Target, a YfiR family protein from an unclassified Vibrio: MSPGLSYANEREFAVKAGFIFNFARYSEGSWFNPNRSDRYTICSFNPQFVLTASKTLKNQKVKNRPVEVHLVSVKGIPNEICNSFYLTSINDSLIGKVVDNPKLSNTMLIGENKKFIQSGGHINLFITGGKVRFEVDANALASSGIKMSSKVLRLGRVVEGAVNNEKVNPSI

Starting binder, a 115-residue nanobody: QVQLVESGGGLVQAGGSLRLSCAASGFNIILYSMAWYRQAPGKEREWVAAIGFLGDETKYADSVKGRFTISRDNAKNTVYLQMNSLKPEDTAVYYCYVDTFDKYWGQGTQVTVSA

The two are predicted to dock like this:
Amino acid sequence: MSPGLSYANEREFAVKAGFIFNFARYSEGSWFNPNRSDRYTICSFNPQFVLTASKTLKNQKVKNRPVEVHLVSVKGIPNEICNSFYLTSINDSLIGKVVDNPKLSNTMLIGENKKFIQSGGHINLFITGGKVRFEVDANALASSGIKMSSKVLRLGRVVEGAVNNEKVNPSI
Amino acid sequence: QVQLVESGGGLVQAGGSLRLSCAASGFNIILYSMAWYRQAPGKEREWVAAIGFLGDETKYADSVKGRFTISRDNAKNTVYLQMNSLKPEDTAVYYCYVDTFDKYWGQGTQVTVSA
Repeated sequence: MSPGLSYANEREFAVKAGFIFNFARYSEGSWFNPNRSDRYTICSFNPQFVLTASKTLKNQKVKNRPVEVHLVSVKGIPNEICNSFYLTSINDSLIGKVVDNPKLSNTMLIGENKKFIQSGGHINLFITGGKVRFEVDANALASSGIKMSSKVLRLGRVVEGAVNNEKVNPSI
Repeated sequence: QVQLVESGGGLVQAGGSLRLSCAASGFNIILYSMAWYRQAPGKEREWVAAIGFLGDETKYADSVKGRFTISRDNAKNTVYLQMNSLKPEDTAVYYCYVDTFDKYWGQGTQVTVSA
């Protein structure tokens, strides 16, 4: 039994999977084209999140495409199609590998670090009073081809953290 | 298959309390907004309360605000409606509702509030 896994952690990941699912469900744009994709893929480095989220999101769809949750590694990102990427706090050292990765330039980026949006991420999940809440940079989302509905934006803290050109390096 | 099953209705005197339950199957309730509606004899079905798909955002019809509380228990996949300070005009069949892009209703549970 891995240290740190508990029923409370499973519940927390299930709630966060619901947020991540609804961020996708209530967004439109070019980051995901259901006519050219057979599934909506949520990627993460965290195997416990992937296990829990796969169970929680079983049989769910985004834009009438099945949702899948994939475990990836940093080396695996160039060969993986990720529509959303969720970086849990245990992988904080890898923020730059996600937010500065040109293979993820059309990916919805969700993190759990108070500096995630300043680093170039789109959405930051945090816990206040035992509840999952979020900050969101709607302009950074739009730069990645993602327009999030006001129905979701009004439920979070909309922040102004523009991604500068040094964080997005589209060579190749 | 999505299914919603309500329970907890009954007969209660004015000023009393009841808690309704809506057990959901075929989906995880944390993923969707859920609501309670009610229909009194001879009237149209009317919205009562809703709980949002992100966190615990709740909304209430003016006629029940301050008296009714919607909540959910994600572990039991169940939504509740706590009804306090009940009035005879609260007498109705209460329905649980979810919109997953298809609209699903429960079968309803009768609440009768006597003077």

The site was largely helical, with hydrophobic target residues such as Phe19, Phe21 and Leu155 alongside polar Asn22, Arg25 and Gln60. The nanobody met it mainly through its CDR1 and CDR2 loops. Numbering runs sequentially along each chain, not by an antibody scheme. All structures and outcomes came from prediction, so real binding may differ. Each step changed the reference, the best design up to that point.

## Step 1: CDR1 and CDR2

With Asn28Lys, Gly55Leu and Glu57Asp, the design was expected to be a stronger binder and became the reference. Gly55 had only grazed target Phe19, whereas leucine packed against both Phe19 and Leu155. Position 28 stayed marginal, Asp57 gave up a faint touch on target Leu155, and binder Leu54 lost target Val152. The added hydrophobic packing may have helped, but no change was isolated.

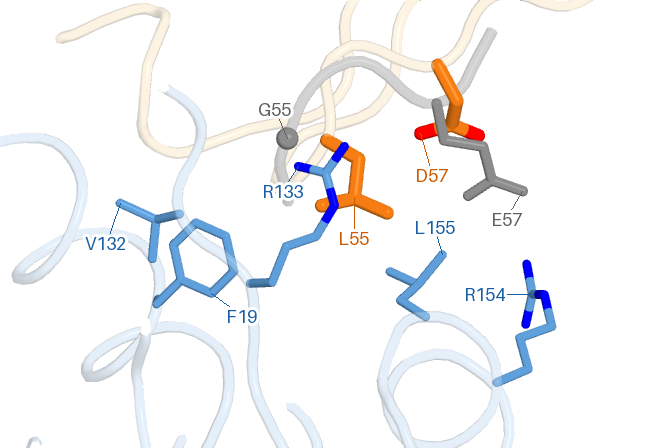
Gly55Leu and Glu57Asp near target Phe19, Arg154 and Leu155, with old side chains gray, new ones orange and target residues blue. In every panel, a dashed line is a polar contact in that particular model; the text follows the consensus of the predictions, so the two can differ.

## Step 2: Positions 32, 53 and 55

The calculation strongly disfavored Tyr32Glu, Phe53Leu and Leu55Val. No reliable binding pose emerged. In the reference, Tyr32 lay against target Phe21 and Arg25 and hydrogen-bonded to Gln60, while Phe53 contacted target Asn22, Tyr26 and Val152. Removing both rings probably cost too much packing.

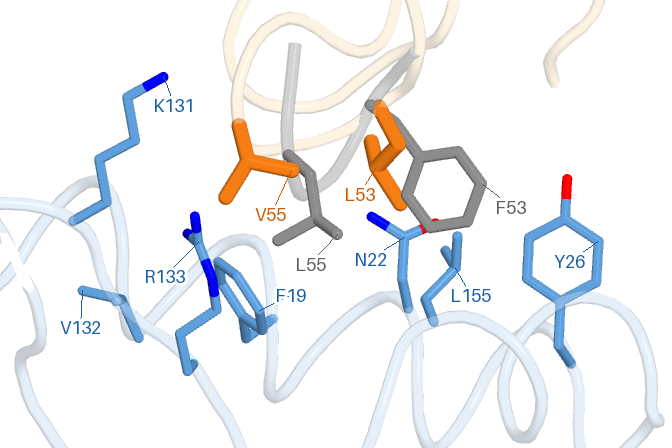
Phe53Leu and Leu55Val, superimposed on the reference pose, near target Phe19, Tyr26 and Leu155.

## Step 3: CDR2 and CDR3

Leu55Asp with Phe101His left predicted binding about the same, and the reference was kept. Aspartate lost the leucine's contacts with target Phe19 and Leu155, while neither residue at 101 made a steady contact. The packing at 55 therefore seemed dispensable, which cautions against crediting it for step 1.

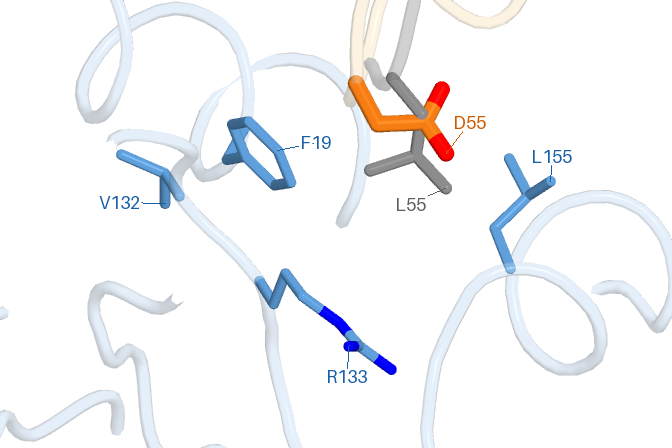
Leu55Asp near target Phe19, Arg133 and Leu155.

## Step 4: Positions 53 and 55

Phe53Ala and Leu55Glu gave what was expected to be a much weaker binder. The model could not place it with confidence. Since an acidic residue at 55 had been tolerated in step 3, the likelier cause was trimming the Phe53 ring to a methyl group.

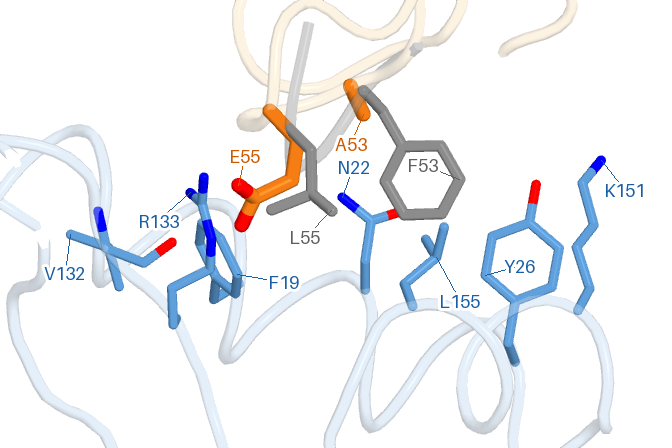
Phe53Ala and Leu55Glu, overlaid on the reference pose, near target Asn22, Tyr26 and Leu155.

## Step 5: Positions 26, 32 and 53

The combination of Gly26Ser, Tyr32Lys and Phe53Leu was heavily disfavored by the calculation. Its pose was unresolved. Binder Gly26 had only brushed target Gln60, so the missing rings were again the more plausible explanation. Lysine would also have brought positive charge close to target Arg25.

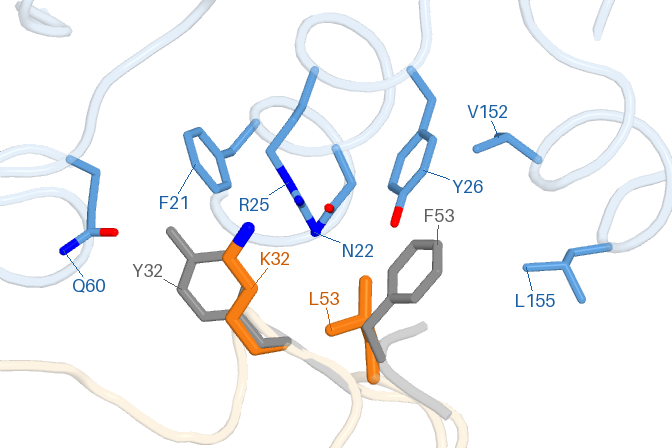
Tyr32Lys and Phe53Leu, placed on the reference pose, near target Phe21, Arg25 and Tyr26.

## Step 6: Positions 32 and 101

A far weaker binder was expected from Tyr32Glu and Phe101His. Glu32 formed a salt bridge with target Arg25, and the backbone of binder Leu31 gained a hydrogen bond to the same arginine. However, the tyrosine's packing and its bond to target Gln60 disappeared. With position 101 still out of steady contact, this suggested that charge pairing could not replace the ring.

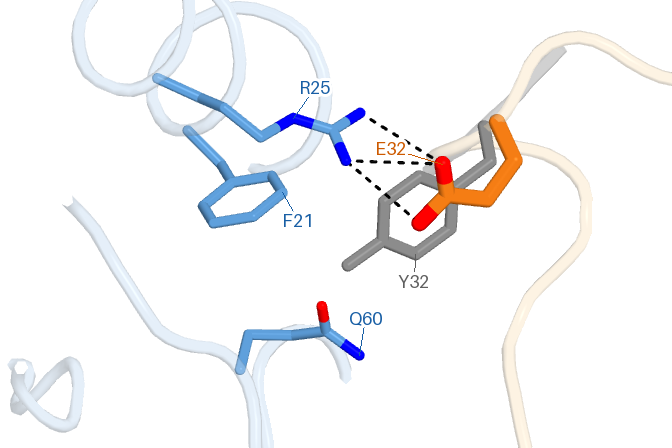
Tyr32Glu beside target Phe21, Arg25 and Gln60.

## Step 7: Positions 31, 53 and 54

Leu31Phe, Phe53Met and Leu54Val were sharply disfavored by the calculation. No dependable pose was found. Leu31 had nestled against target Phe21, Leu57 and Gln60, with a backbone hydrogen bond to Asn22, and Leu54 had packed against target Phe19 and Leu155. All three replacements were hydrophobic, which suggested that shape mattered too.

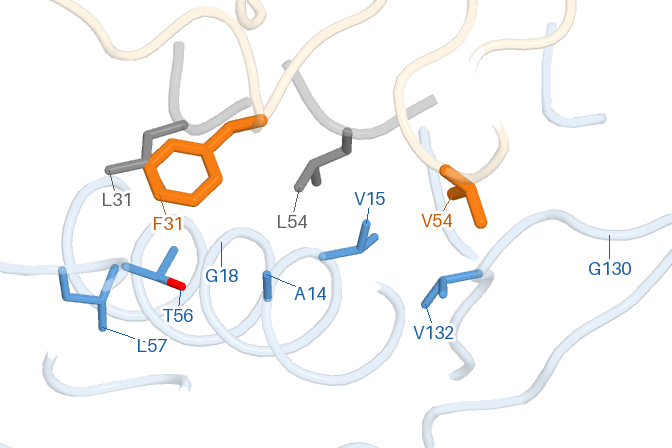
Leu31Phe and Leu54Val, shown with target Val15, Leu57 and Val132.

## Step 8: Three neighbors in CDR1

The variant carrying Ile30Leu, Leu31Val and Tyr32Ser was expected to bind much more weakly. It had no convincing pose. Ile30 had rested on target Val15, and shortening its two neighbors presumably withdrew much of the packing around target Phe21.

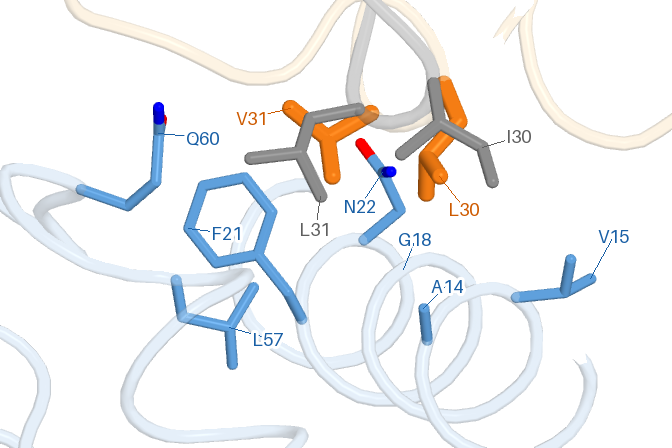
Ile30Leu and Leu31Val near target Val15, Phe21 and Leu57.

## Step 9: Positions 30 and 54

The calculation disfavored Ile30Tyr with Leu54Ile. Tyr30 contacted target Thr56 instead of Val15, and Ile54 kept target Phe19 but lost Leu155. Each change thus gave up a hydrophobic partner, and either could have caused the decline.

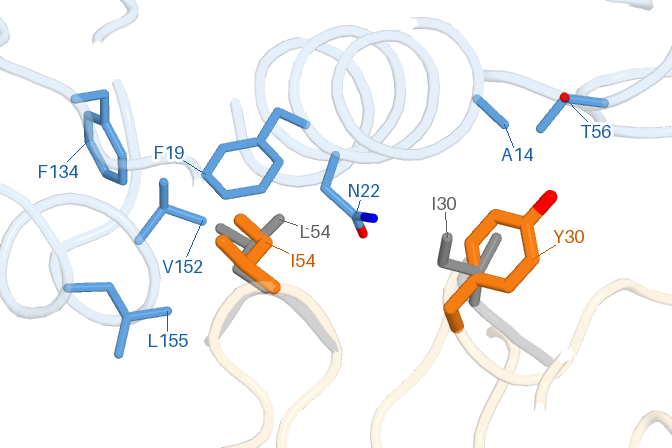
Ile30Tyr and Leu54Ile near target Phe19, Thr56 and Leu155.

## Step 10: Positions 31 and 54

Leu31Phe and Leu54Val, this time with Phe53 intact, were expected to yield a far weaker binder. The pose was again uncertain, so this pair was damaging even without the third change of step 7. A ring may have been too bulky at 31, or valine too short at 54.

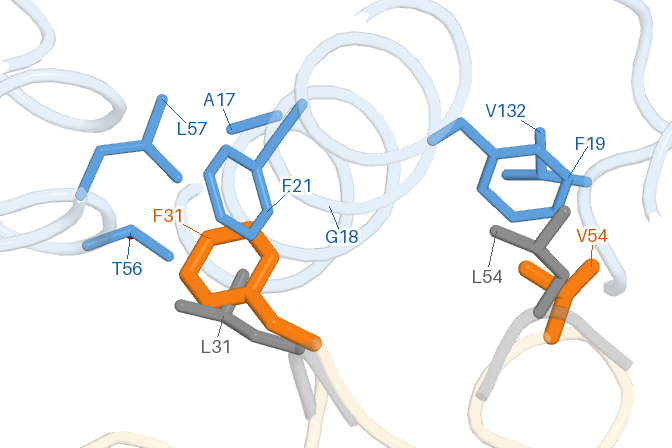
Leu31Phe and Leu54Val, superimposed on the reference pose, near target Phe19, Phe21 and Leu57.

## Step 11: Positions 31 and 54 revisited

Leu31Lys with Leu54Phe was strongly disfavored by the calculation. The model settled on no clear pose. Lysine would have placed a charge against hydrophobic target Phe21 and Leu57, and phenylalanine may have crowded target Phe19.

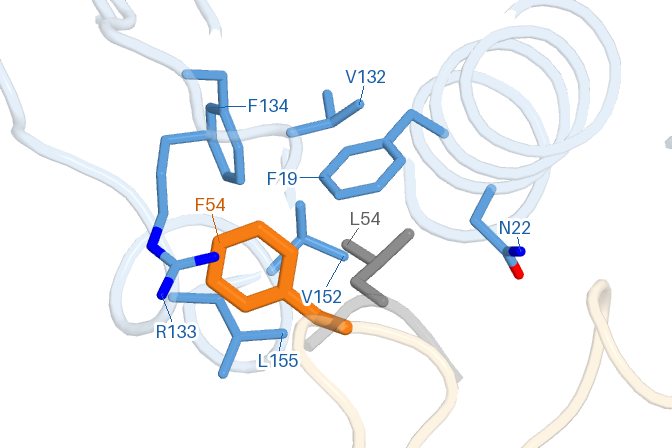
Leu54Phe, overlaid on the reference pose, near target Phe19, Phe134 and Leu155.

## Step 12: CDR3

Asp99Lys and Phe101Tyr produced a design expected to be a stronger binder, which became the reference. Tyr101 packed against target Asn64, where phenylalanine had made no steady contact. Lys99 lost the aspartate's faint touch on target Arg25. A hydroxyl-bearing ring may suit the polar asparagine, but the contributions were not separated. In this model, binder Leu55 lay against target Arg133 and Leu155.

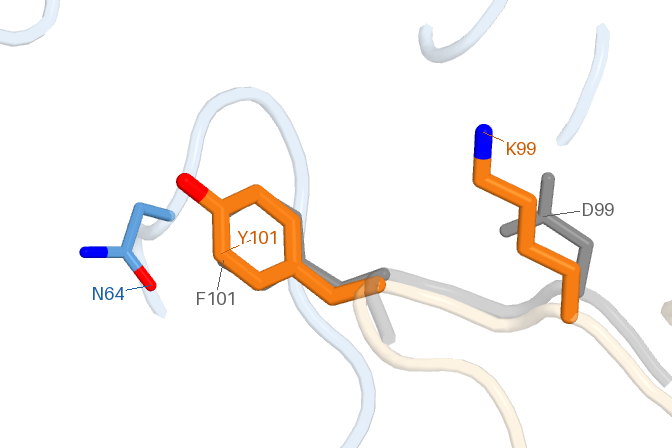
Asp99Lys and Phe101Tyr, shown with target Asn64.

## Step 13: Positions 31 and 32

After Leu31Met and Tyr32Leu, much weaker binding was expected. No trustworthy pose remained. Both original residues had packed against target Phe21 and Gln60. Although the replacements were hydrophobic, leucine could supply neither the tyrosine's flat face nor its side-chain hydrogen bond.

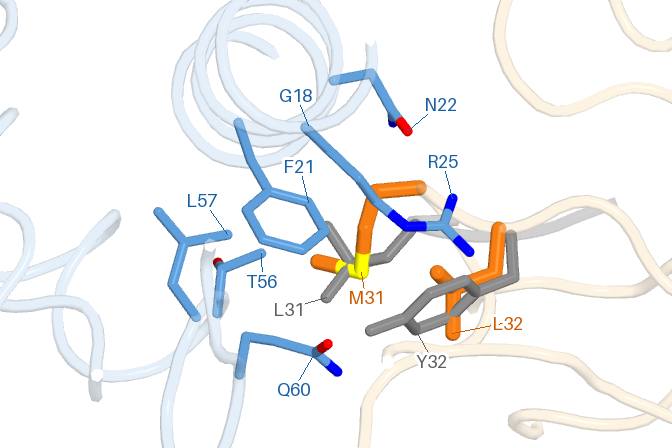
Leu31Met and Tyr32Leu near target Phe21, Arg25 and Gln60.

## Step 14: Positions 26 and 31

The calculation weighed heavily against Gly26Ser and Leu31His. The variant could not be positioned reliably. A polar ring probably fitted poorly where leucine had met target Phe21 and Leu57, though losing the glycine could also have altered the loop.

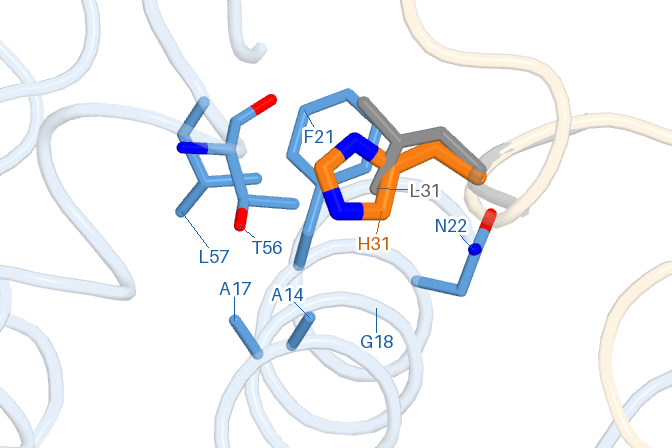
Leu31His, placed on the reference pose, near target Phe21, Asn22 and Leu57.

## Step 15: Positions 54, 55 and 101

Leu54Ile, Leu55Tyr and Tyr101Phe together were expected to make a weaker binder. Tyr55 added packing against target Phe19 and Phe134 and a hydrogen bond to the target backbone at Leu155. Ile54 lost target Asn22, while Phe101 still reached target Asn64. The contacts did not clearly explain the decline, although Leu54Ile had also appeared in the disfavored step 9.

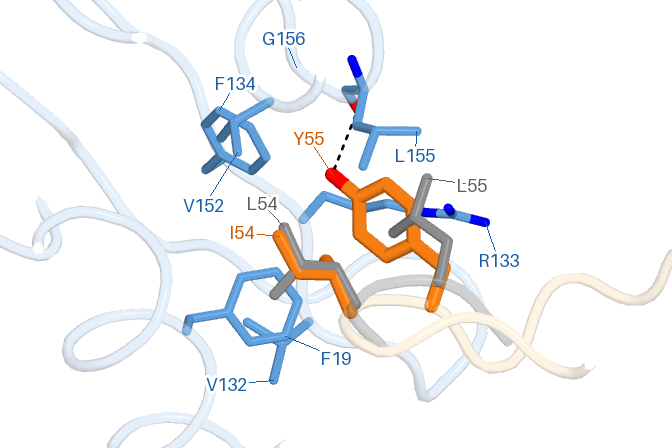
Leu54Ile and Leu55Tyr near target Phe19, Phe134 and Leu155.

## Step 16: Positions 32 and 55

Tyr32Glu with Leu55Tyr was strongly disfavored by the calculation. Glu32 again traded the ring's contacts for a salt bridge to target Arg25. Tyr55 packed broadly and hydrogen-bonded to the target backbone at Phe134 and Leu155, and binder residues 30, 31 and 54 also gained contacts. As in step 6, new interactions apparently could not offset the loss of Tyr32.

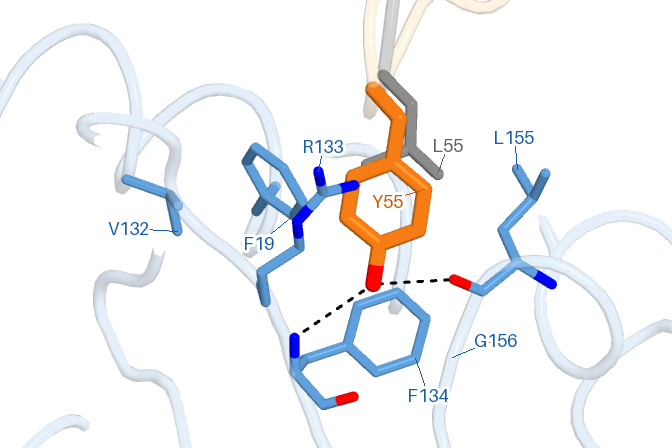
Leu55Tyr near target Phe19, Phe134 and Leu155.

## The final design

The best design came from step 12 and carried Asn28Lys, Gly55Leu, Glu57Asp, Asp99Lys and Phe101Tyr. It was expected to be a stronger binder than the start, with moderate confidence in the modelled interface.

Final sequence: QVQLVESGGGLVQAGGSLRLSCAASGFKIILYSMAWYRQAPGKEREWVAAIGFLLDDTKYADSVKGRFTISRDNAKNTVYLQMNSLKPEDTAVYYCYVKTYDKYWGQGTQVTVSA

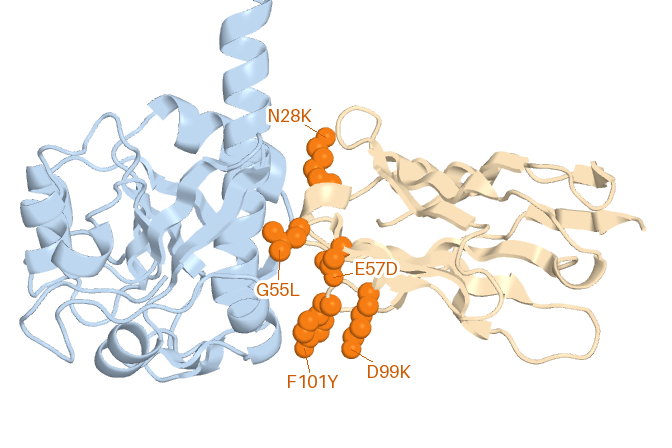
The final complex, with the target pale blue, the binder pale orange and side chains that differ from the start as orange spheres.

## What the target wants

The predictions favored keeping four binder residues at the core. Leu31 supplied an aliphatic fit against target Phe21 and Leu57, and Tyr32 a hydrogen-bonding ring against target Phe21, Arg25 and Gln60. Phe53 set an aromatic face against target Tyr26 and Val152, and Leu54 covered target Phe19 and Leu155. Every variant that altered one of these was disfavored, although none changed one alone.

The gains came at the edges, in designs with Lys28, Leu55 and Asp57, and then Lys99 and Tyr101, the last reaching target Asn64. Position 55 also appeared to tolerate aspartate. The predictions argued against reshaping the core leucines, removing either core ring, or exchanging Tyr32 for a salt bridge to target Arg25, even when extra contacts formed elsewhere.